The target is a DUF5348 domain-containing protein from Paenibacillaceae.

Target sequence (residues unprefixed below): MRRYECLESFYIDKKDDNGFSTDSEIVIEAGGVWTDSEEEYRFVGGEVRLETADGLWIELPRRMVNQYFKEQ

Starting antibody Fv (heavy H: and light L:, each numbered sequentially): VH: QVQLVESGGGVVQPGRSLRLSCAASGFTFKKGAMHWVRQAPGKGLEWVALIHKDGGHKYYADSVKGRFTISRDNSKNTVYLQVNTLRAEDTALYYCARSIESEIVPPDHYIEYWGQGTLVTVSS VL: QSVLTQPPSVSAAPGQMVTISCSGSSSNIGRIDASWYQHLPGTAPKLLIYDDDERPSGIPDRFSGSKSGTSVTLGITGLQTGDEADYYCGTWDFSLSANVFGGGTKLTVL

A model of the two together, with the target as the first chain:
């Protein structure tokens, strides 16, 4: 498993269970620590799945992980 | 048609304050980050401030930290810049600007739409 | 001084090509994509290039962008007198937690 720290706060549009955009947003906070278990499972189809210990998850393009996160 | 119309500039003495406003239309205001960028006479562009679409994440250039406050009212499609403790070096044309709209919000630093600016002159 | 370094000026004849460099660091261009802006006298700035090399709709393909390491380059071919402007690179700097512009390059078409 790989661990990542968010370097700068950003937001992503929240998607529903069918992958459609909602009017809601999720803010990913600087200093937050996320885990990539390296599983192939994807709920909404991002290249990289990151999770917190509390069960929150995001799926992001590899490019965005490389830009906004630092591997620990 | 996309429009950003700045207002609130003027001539003021050092140490005084102004509130700049920017009215937006022709796009989905609440889905984009908003910026202020300024240009002093004879100088290049200087980024001043950014506010994320959530209204709570704000960033400032070091030259204005502690003196300027950016805010937005998504119900009025308006962004504001409160400019306090003005100095002569704050004299500039102040542009309101908006980032590229994106489903995933990493490119907030790309500034797609610009207003025509409002002039602030700090003079004793 | 900006953390992004551009030459103060460049010039060439109509029909020729120029490049404008913008040098940054690992905290900015080396980590995240850059943009280029054209600033014609008396007008608002205009986005020419974003995401290092993408053109917005309406920007002709004689404008191009590229990246190498911690530097980006704007290329302009088939120069026209209407291309006389100031050109700025821009990006996010993760060390400053701020947007940054280069100092600008004045293009003269002679």
């Amino acid at each position: 498993m790989r661990r990542y720290e968010c370097l700068e706060s950003f937001y992503i549009d929240k998607k529903d269970d069918n992958g459609f955009s909602t009017d809601s947003e999720i803010v990913i906070e600087a200093g937050g620590v996320w885990t990539d278990s390296e599983e192939e499972y994807r709920f909404v189809g991002g290249e990289v799945r990151l999770e917190t210990a509390d069960g929150l998850w995001i799926e992001l393009p590899r490019r965005m992980v490389n830009q906004y996160f630092k591997e620990q | 048609q996309v429009q950003l119309v700045e207002s609130g500039g003027g001539v003021v003495q050092p140490g005084r304050s102004l509130r700049l406003s920017c009215a937006a239309s022709g796009f989905t205001f609440k889905k984009g980050a908003m910026h202020w960028v300024r240009q002093a006479p004879g100088k290049g562009l200087e980024w001043v401030a950014l506010i994320h679409k959530d209204g709570g994440h704000k960033y400032y250039a070091d030259s204005v930290k502690g003196r300027f406050t950016i805010s937005r009212d998504n119900s009025k499609n308006t962004v504001y810049l409160q400019v306090n403790t003005l100095r002569a070096e704050d004299t500039a044309l102040y542009y309101c600007a908006r980032s590229i709209e994106s489903e995933i919000v990493p490119p907030d630093h790309y500034i797609e739409y610009w207003g025509q600016g409002t002039l602030v002159t700090v003079s004793s | 001084q900006s953390v992004l370094t551009q030459p103060p000026s460049v010039s060439a004849a109509p029909g020729q090509m120029v490049t404008i460099s913008c040098s940054g660091s690992s905290s900015n261009i080396g980590r995240i994509d850059a943009s280029w802006y054209q600033h014609l006298p008396g007008t608002a700035p205009k986005l020419l290039i974003y995401d290092d090399d993408e053109r917005p709709s309406g920007i002709p393909d004689r404008f191009s962008g590229s990246k190498s390491g911690t530097s980006v380059t704007l290329g302009i071919t088939g120069l026209q007198t209407g291309d006389e402007a100031d050109y700025y690179c821009g990006t996010w700097d993760f060390s400053l937690s701020a947007n940054v512009f280069g100092g600008g390059t004045k293009l003269t078409v002679l």

All structures and outcomes here are computed predictions, not experimental measurements.

## Candidate 1

How does the starting design, our first incumbent, respond to H:Asp54Arg, H:His57Asn and L:Asp33Tyr?

Prediction: The combination is harmful. H:Asp54 only grazes Val27, but H:His57 hydrogen-bonds to Glu29 and L:Asp33 forms a salt bridge with Arg63. Losing that charge pair may matter, though the candidate has no reliable pose to inspect.

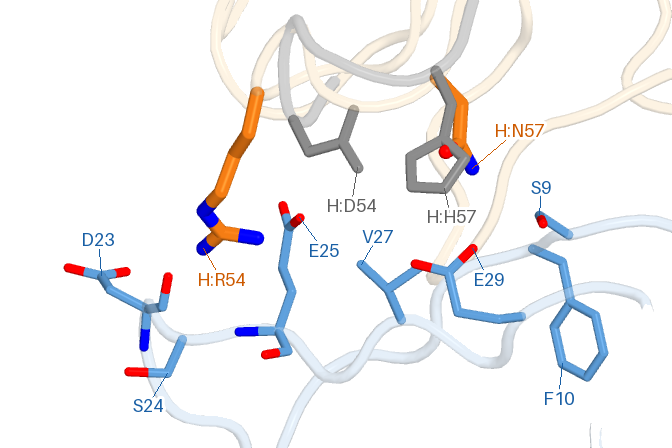
H:His57Asn and H:Asp54Arg overlaid on the earlier pose near Ser9, Val27 and Glu29, with old side chains gray, new ones orange and the target blue. Throughout, dashed lines are the polar contacts of just the one model drawn; some don't hold up in repeat predictions, and the text doesn't count them.

## Candidate 2

What follows from H:Ile104Val in CDR-H3 and L:Asp33Asn in CDR-L1?

Prediction: The pair is harmless, leaving the incumbent in place. The shorter valine loses contact with Met64, and neutral asparagine merely brushes Arg63 and Gln67. Neither original contact seems essential.

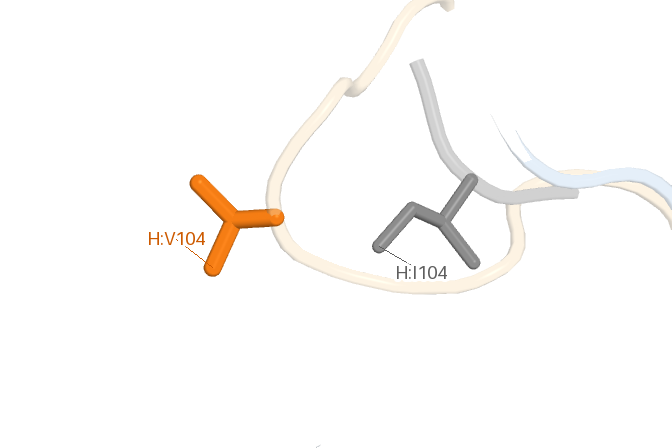
H:Ile104Val, with the old binder overlaid on the new pose and no target residue close enough to draw.

## Candidate 3

What about H:Tyr59His, L:Arg31Met and L:Asp51Arg?

Prediction: This candidate underperforms in silico. In the incumbent, H:Tyr59 rests against Glu8, L:Arg31 hydrogen-bonds to the backbone of Asn66 and Gln67, and L:Asp51 pairs with Arg63. Methionine cannot donate side-chain hydrogen bonds, and the new arginine could repel Arg63.

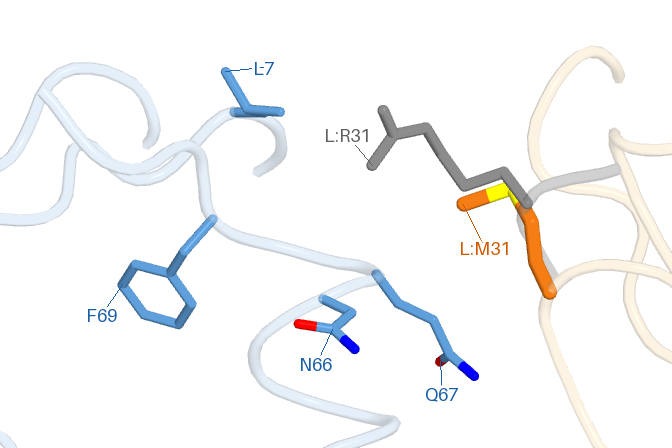
L:Arg31Met beside Leu7, Asn66, Gln67 and Phe69.

## Candidate 4

How do two aromatic mutations, H:Val105Tyr and L:Ile32Phe, fare?

Prediction: They are inferior by the score. H:Val105 lies against Tyr11, sharing a backbone hydrogen bond, while L:Ile32 touches Tyr68. Larger rings may crowd these sites, but no dependable pose confirms it.

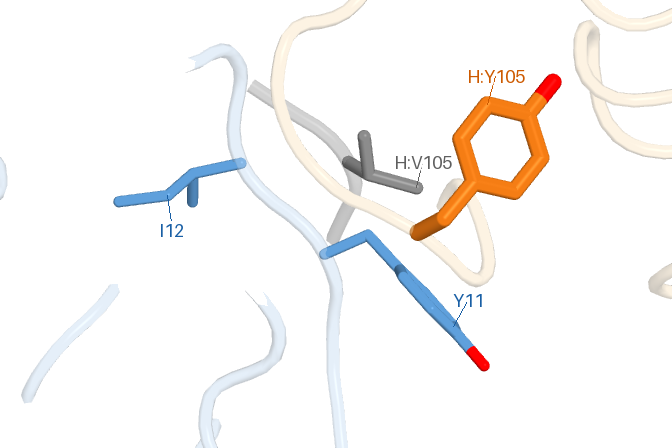
H:Val105Tyr beside Tyr11 and Ile12.

## Candidate 5

Where do H:Asp54Lys, H:Pro106Phe and L:Asp33Leu lead?

Prediction: Together they are harmful. They alter a marginal contact with Val27, the proline's packing on Met64 and Tyr68, and a salt bridge to Arg63. With the new pose uncertain, no single mutation can be blamed.

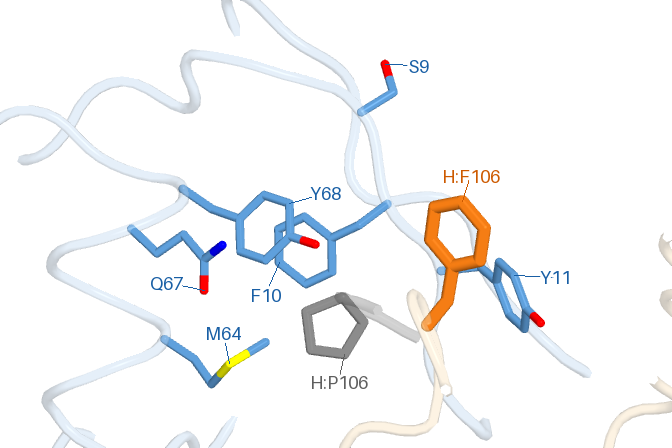
H:Pro106Phe near Phe10, Met64 and Tyr68.

## Candidate 6

What happens with H:Tyr59Gln, H:Glu103Tyr and L:Asp51Tyr?

Prediction: The incumbent is superior by the score. Glutamine replaces the ring against Glu8, and neutral tyrosines cannot keep the salt bridges from H:Glu103 to Lys15 and L:Asp51 to Arg63. The lost charges are plausible causes.

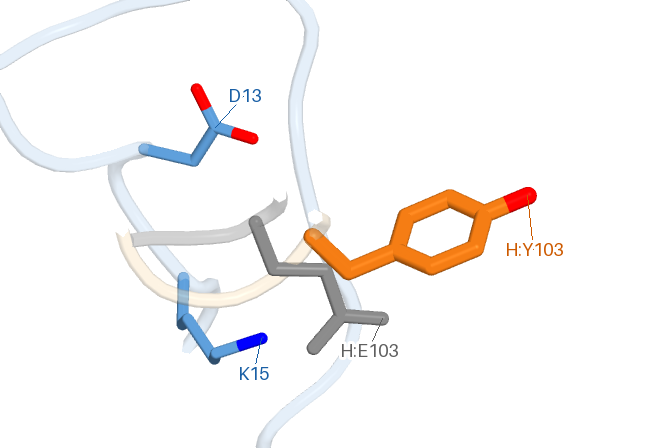
H:Glu103Tyr overlaid on the earlier pose near Asp13 and Lys15.

## Candidate 7

How do H:Tyr59Gly, L:Asp33Glu and L:Asp51Asn compare?

Prediction: They are about level with the incumbent, which stays. H:Gly59 and L:Asn51 make no lasting contact, but the longer L:Glu33 keeps the Arg63 salt bridge and adds a hydrogen bond to Gln67. One acid may suffice here.

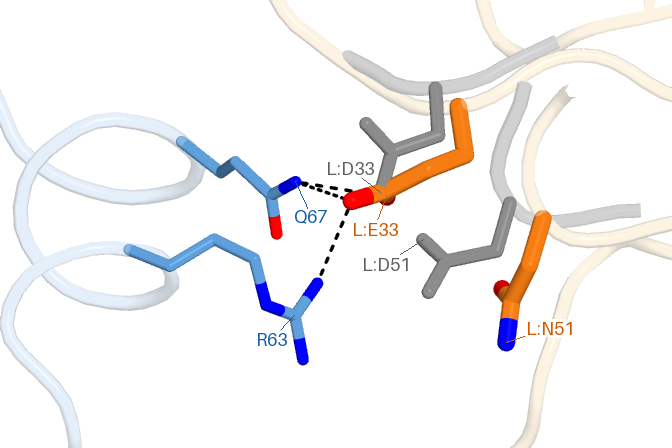
L:Asp33Glu and L:Asp51Asn near Arg63 and Gln67.

## Candidate 8

What do H:Lys53Tyr in CDR-H2 and H:Glu103Asp in CDR-H3 do?

Prediction: The pair underperforms in silico. H:Lys53 lies against Tyr11 and bridges to Asp13 and Glu25, an acidic patch whose charge tyrosine cannot offset. The shorter H:Asp103 may also struggle to reach Lys15.

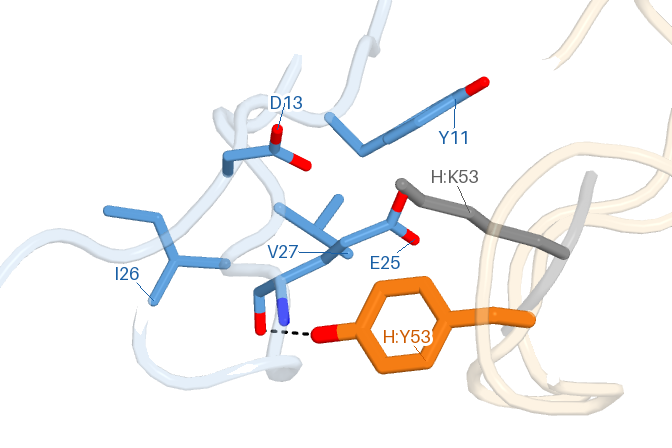
H:Lys53Tyr near Tyr11, Asp13 and Glu25.

## Candidate 9

What comes of H:Ile104Tyr with L:Ser97Thr?

Prediction: The result is inferior by the score. H:Ile104 touches Met64, and L:Ser97 hydrogen-bonds to Glu8. Threonine keeps a hydroxyl, so the bulky tyrosine is the likelier problem, though neither is tested alone.

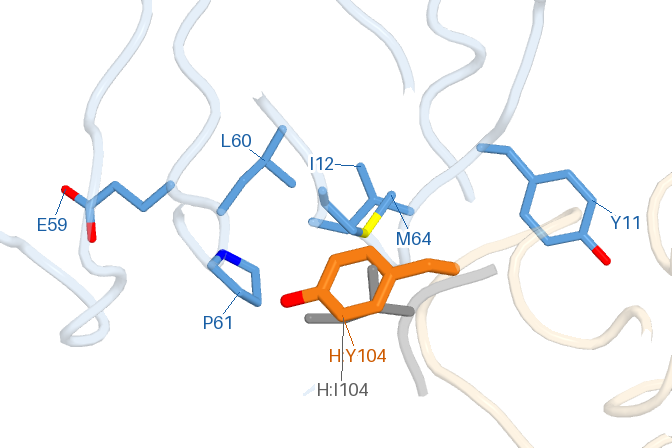
H:Ile104Tyr near Ile12, Leu60 and Met64.

## Candidate 10

How does the design take H:Lys31Met, L:Arg31Leu and L:Phe94Tyr?

Prediction: These mutations are harmful. H:Lys31 scarcely reaches Tyr11, but replacing L:Arg31 again removes the side chain that bonds to the target's helix backbone. Tyrosine also adds a hydroxyl where L:Phe94 nestles against Leu7, Glu8 and Tyr68.

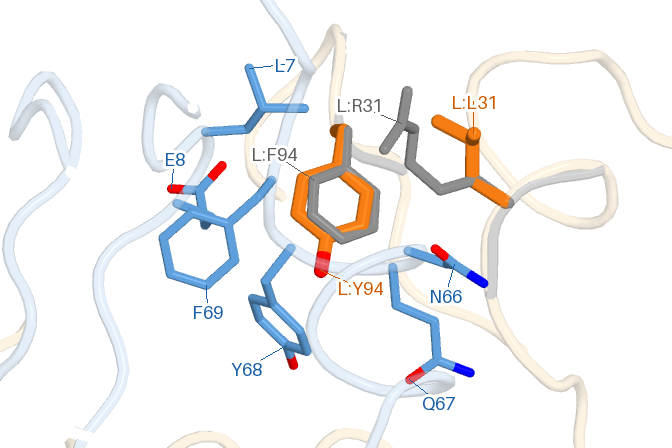
L:Phe94Tyr and L:Arg31Leu overlaid on the earlier pose near Leu7, Gln67 and Tyr68.

## Candidate 11

What is the effect of H:His52Tyr, H:Pro106Phe and H:Asp108Asn?

Prediction: The trio outperforms in silico and becomes the incumbent. Where histidine touched only Tyr11, H:Tyr52 covers Ser9, Phe10 and Tyr11 and hydrogen-bonds to the Ser9 backbone. H:Phe106 adds Phe10 to the proline's Met64 and Tyr68 contacts, plausibly filling a hydrophobic patch between strand and helix.

H:Asn108 hydrogen-bonds to Tyr68, whereas aspartate only grazed Tyr11, and H:Lys31 gains a salt bridge to Asp13. Candidate 5 also carried H:Pro106Phe, so accompanying mutations evidently matter.

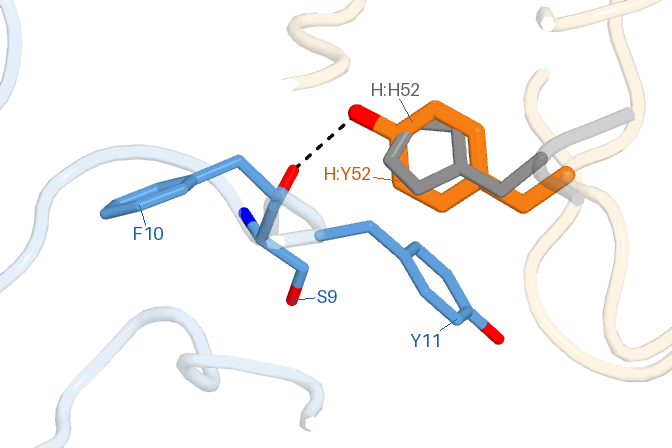
H:His52Tyr beside Ser9, Phe10 and Tyr11.

## Candidate 12

How does this incumbent respond to H:Tyr52Arg, H:Lys53Tyr and L:Phe94Leu?

Prediction: The set is very harmful. It removes the ring covering Ser9 to Tyr11 and the lysine paired with Glu25, and shrinks the side chain against Leu7 and Tyr68. No trustworthy pose separates these effects.

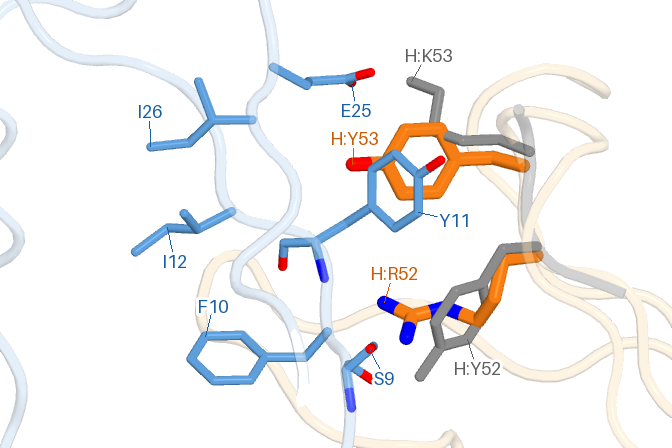
H:Tyr52Arg and H:Lys53Tyr overlaid on the earlier pose near Ser9, Tyr11 and Glu25.

## Candidate 13

What about H:His57Val with H:Phe106Arg?

Prediction: This candidate is far inferior by the score. Valine cannot reproduce the histidine's hydrogen bond to Glu29, and arginine would bring charge among Phe10, Met64 and Tyr68, where burial is probably costly.

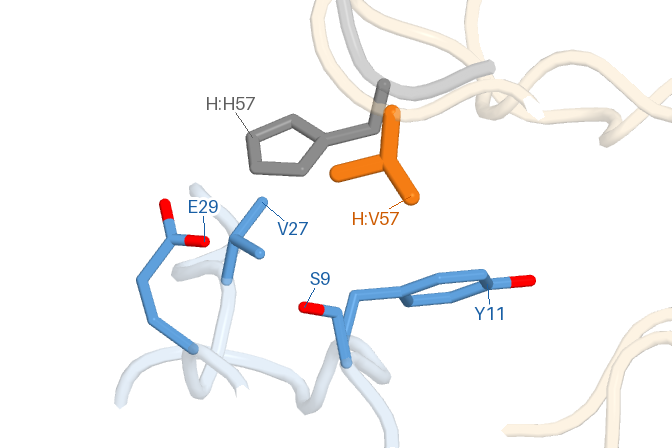
H:His57Val near Val27 and Glu29.

## Candidate 14

How do L:Phe94Asn and L:Ser97Arg, both in CDR-L3, fare?

Prediction: They are helpful, and both carry forward. L:Arg97 replaces serine's hydrogen bond to Glu8 with packing and a salt bridge. L:Asn94 gives up the ring's packing and only skims Leu7 and Gln67, so the new charge pair may outweigh that loss.

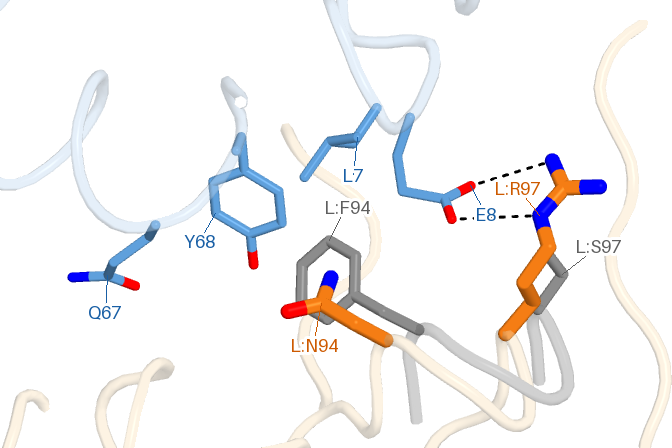
L:Phe94Asn and L:Ser97Arg near Leu7, Glu8 and Tyr68.

## Candidate 15

What follows from H:Lys31Arg and H:Glu103Tyr?

Prediction: The pair underperforms badly in silico. Arginine keeps the charge that pairs H:Lys31 with Asp13. H:Glu103 shares a backbone hydrogen bond with Asp13 and bridges to Lys15, so losing its charge is the stronger suspect, as perhaps in candidate 6.

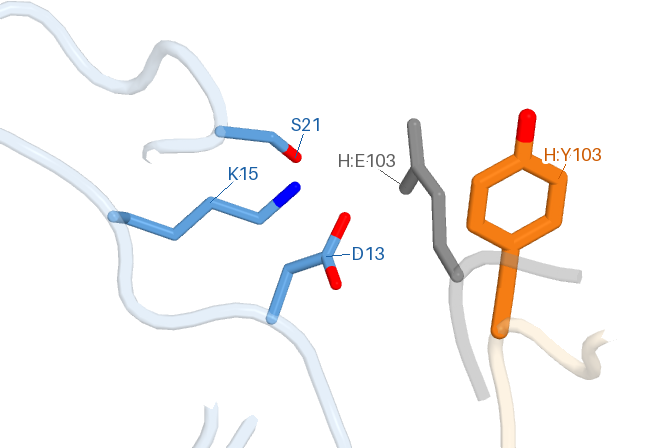
H:Glu103Tyr overlaid on the earlier pose near Asp13 and Lys15.

## Candidate 16

Where do H:Lys53Tyr, H:Ile104Phe and H:Phe106Trp lead?

Prediction: They are strongly harmful. The Glu25 salt bridge is again forfeited. H:Ile104 now sits against Phe10 and Ile12, and H:Phe106 against Phe10, Met64 and Tyr68, so enlarging both may overfill the patch.

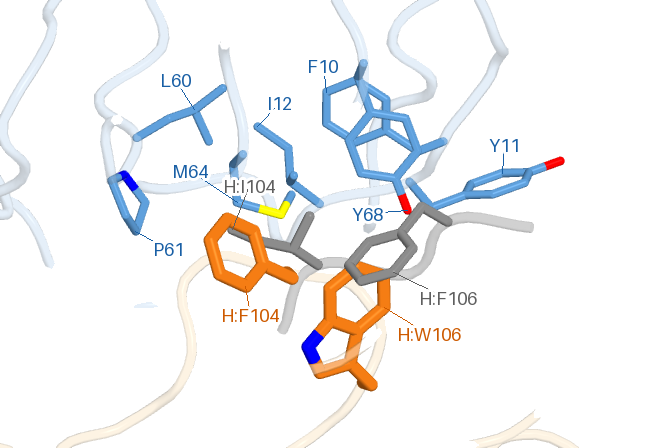
H:Ile104Phe and H:Phe106Trp near Phe10, Ile12, Met64 and Tyr68.

## Candidate 17

What happens with H:Tyr59Phe and L:Asn94Leu?

Prediction: This candidate is far superior by the score and becomes the incumbent. L:Leu94 restores the packing on Leu7 and Tyr68 that asparagine lacked. H:Phe59 trades tyrosine's hydrogen bonds to Glu8 and the Ser9 backbone for packing on Glu8, while H:Ile104 gains Leu60.

Better nonpolar contact may explain the gain, though the mutations share the credit. Leucine's success here suggests that candidate 12 suffered from its heavy-chain changes.

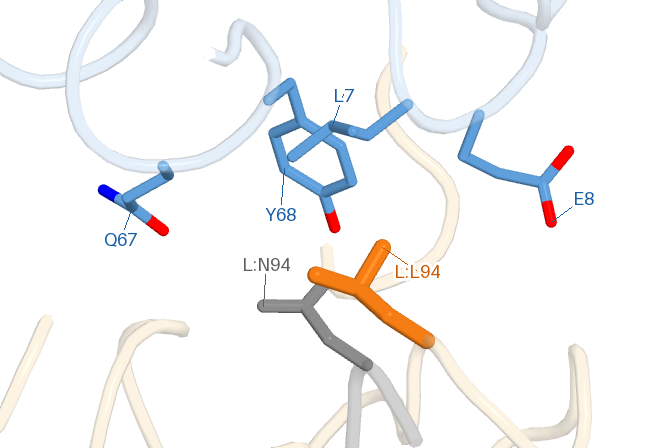
L:Asn94Leu near Leu7 and Tyr68.

## What the predictions favor

The best design carries H:His52Tyr, H:Tyr59Phe, H:Pro106Phe, H:Asp108Asn, L:Phe94Leu and L:Ser97Arg. It far outperforms the start in silico, with moderate confidence in its modelled interface.

Final sequence: VH: QVQLVESGGGVVQPGRSLRLSCAASGFTFKKGAMHWVRQAPGKGLEWVALIYKDGGHKFYADSVKGRFTISRDNSKNTVYLQVNTLRAEDTALYYCARSIESEIVFPNHYIEYWGQGTLVTVSS VL: QSVLTQPPSVSAAPGQMVTISCSGSSSNIGRIDASWYQHLPGTAPKLLIYDDDERPSGIPDRFSGSKSGTSVTLGITGLQTGDEADYYCGTWDLSLRANVFGGGTKLTVL

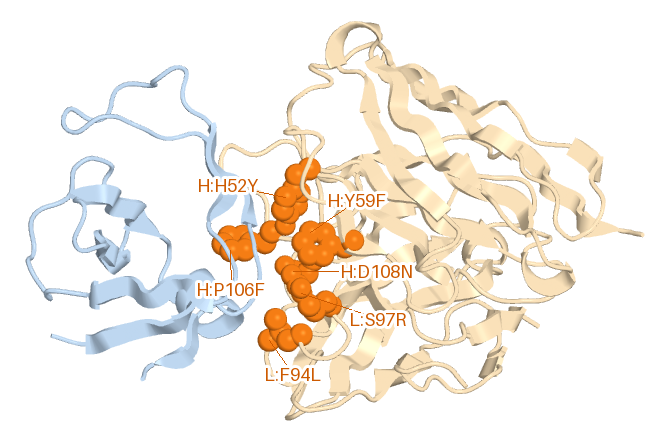
The final complex, with the target pale blue, the binder pale orange and mutated side chains as orange spheres.

The predictions favor a nonpolar center: H:Ile104 against Phe10, Ile12 and Leu60, H:Phe106 against Phe10, Met64 and Tyr68, and L:Leu94 against Leu7 and Tyr68. H:Tyr52 covers the neighboring strand, whose backbone bonds to H:Glu103 and H:Val105.

Around this, they favor complementary charges: H:Lys31 and H:Lys53 for the Asp13 and Glu25 patch, L:Arg97 for Glu8, H:Glu103 for Lys15, and an acid near Arg63, whose exact position seems flexible. Hydrogen-bonding side chains suit H:His57 at Glu29, H:Asn108 at Tyr68 and L:Arg31 at the helix backbone.

They disfavor tyrosine replacing H:Lys53 or H:Glu103, aromatics replacing H:Ile104 or H:Val105, arginine or tryptophan replacing H:Phe106, and nonpolar replacements for L:Arg31. Each warning rests on combined mutations without a reliable pose, so it remains an inference.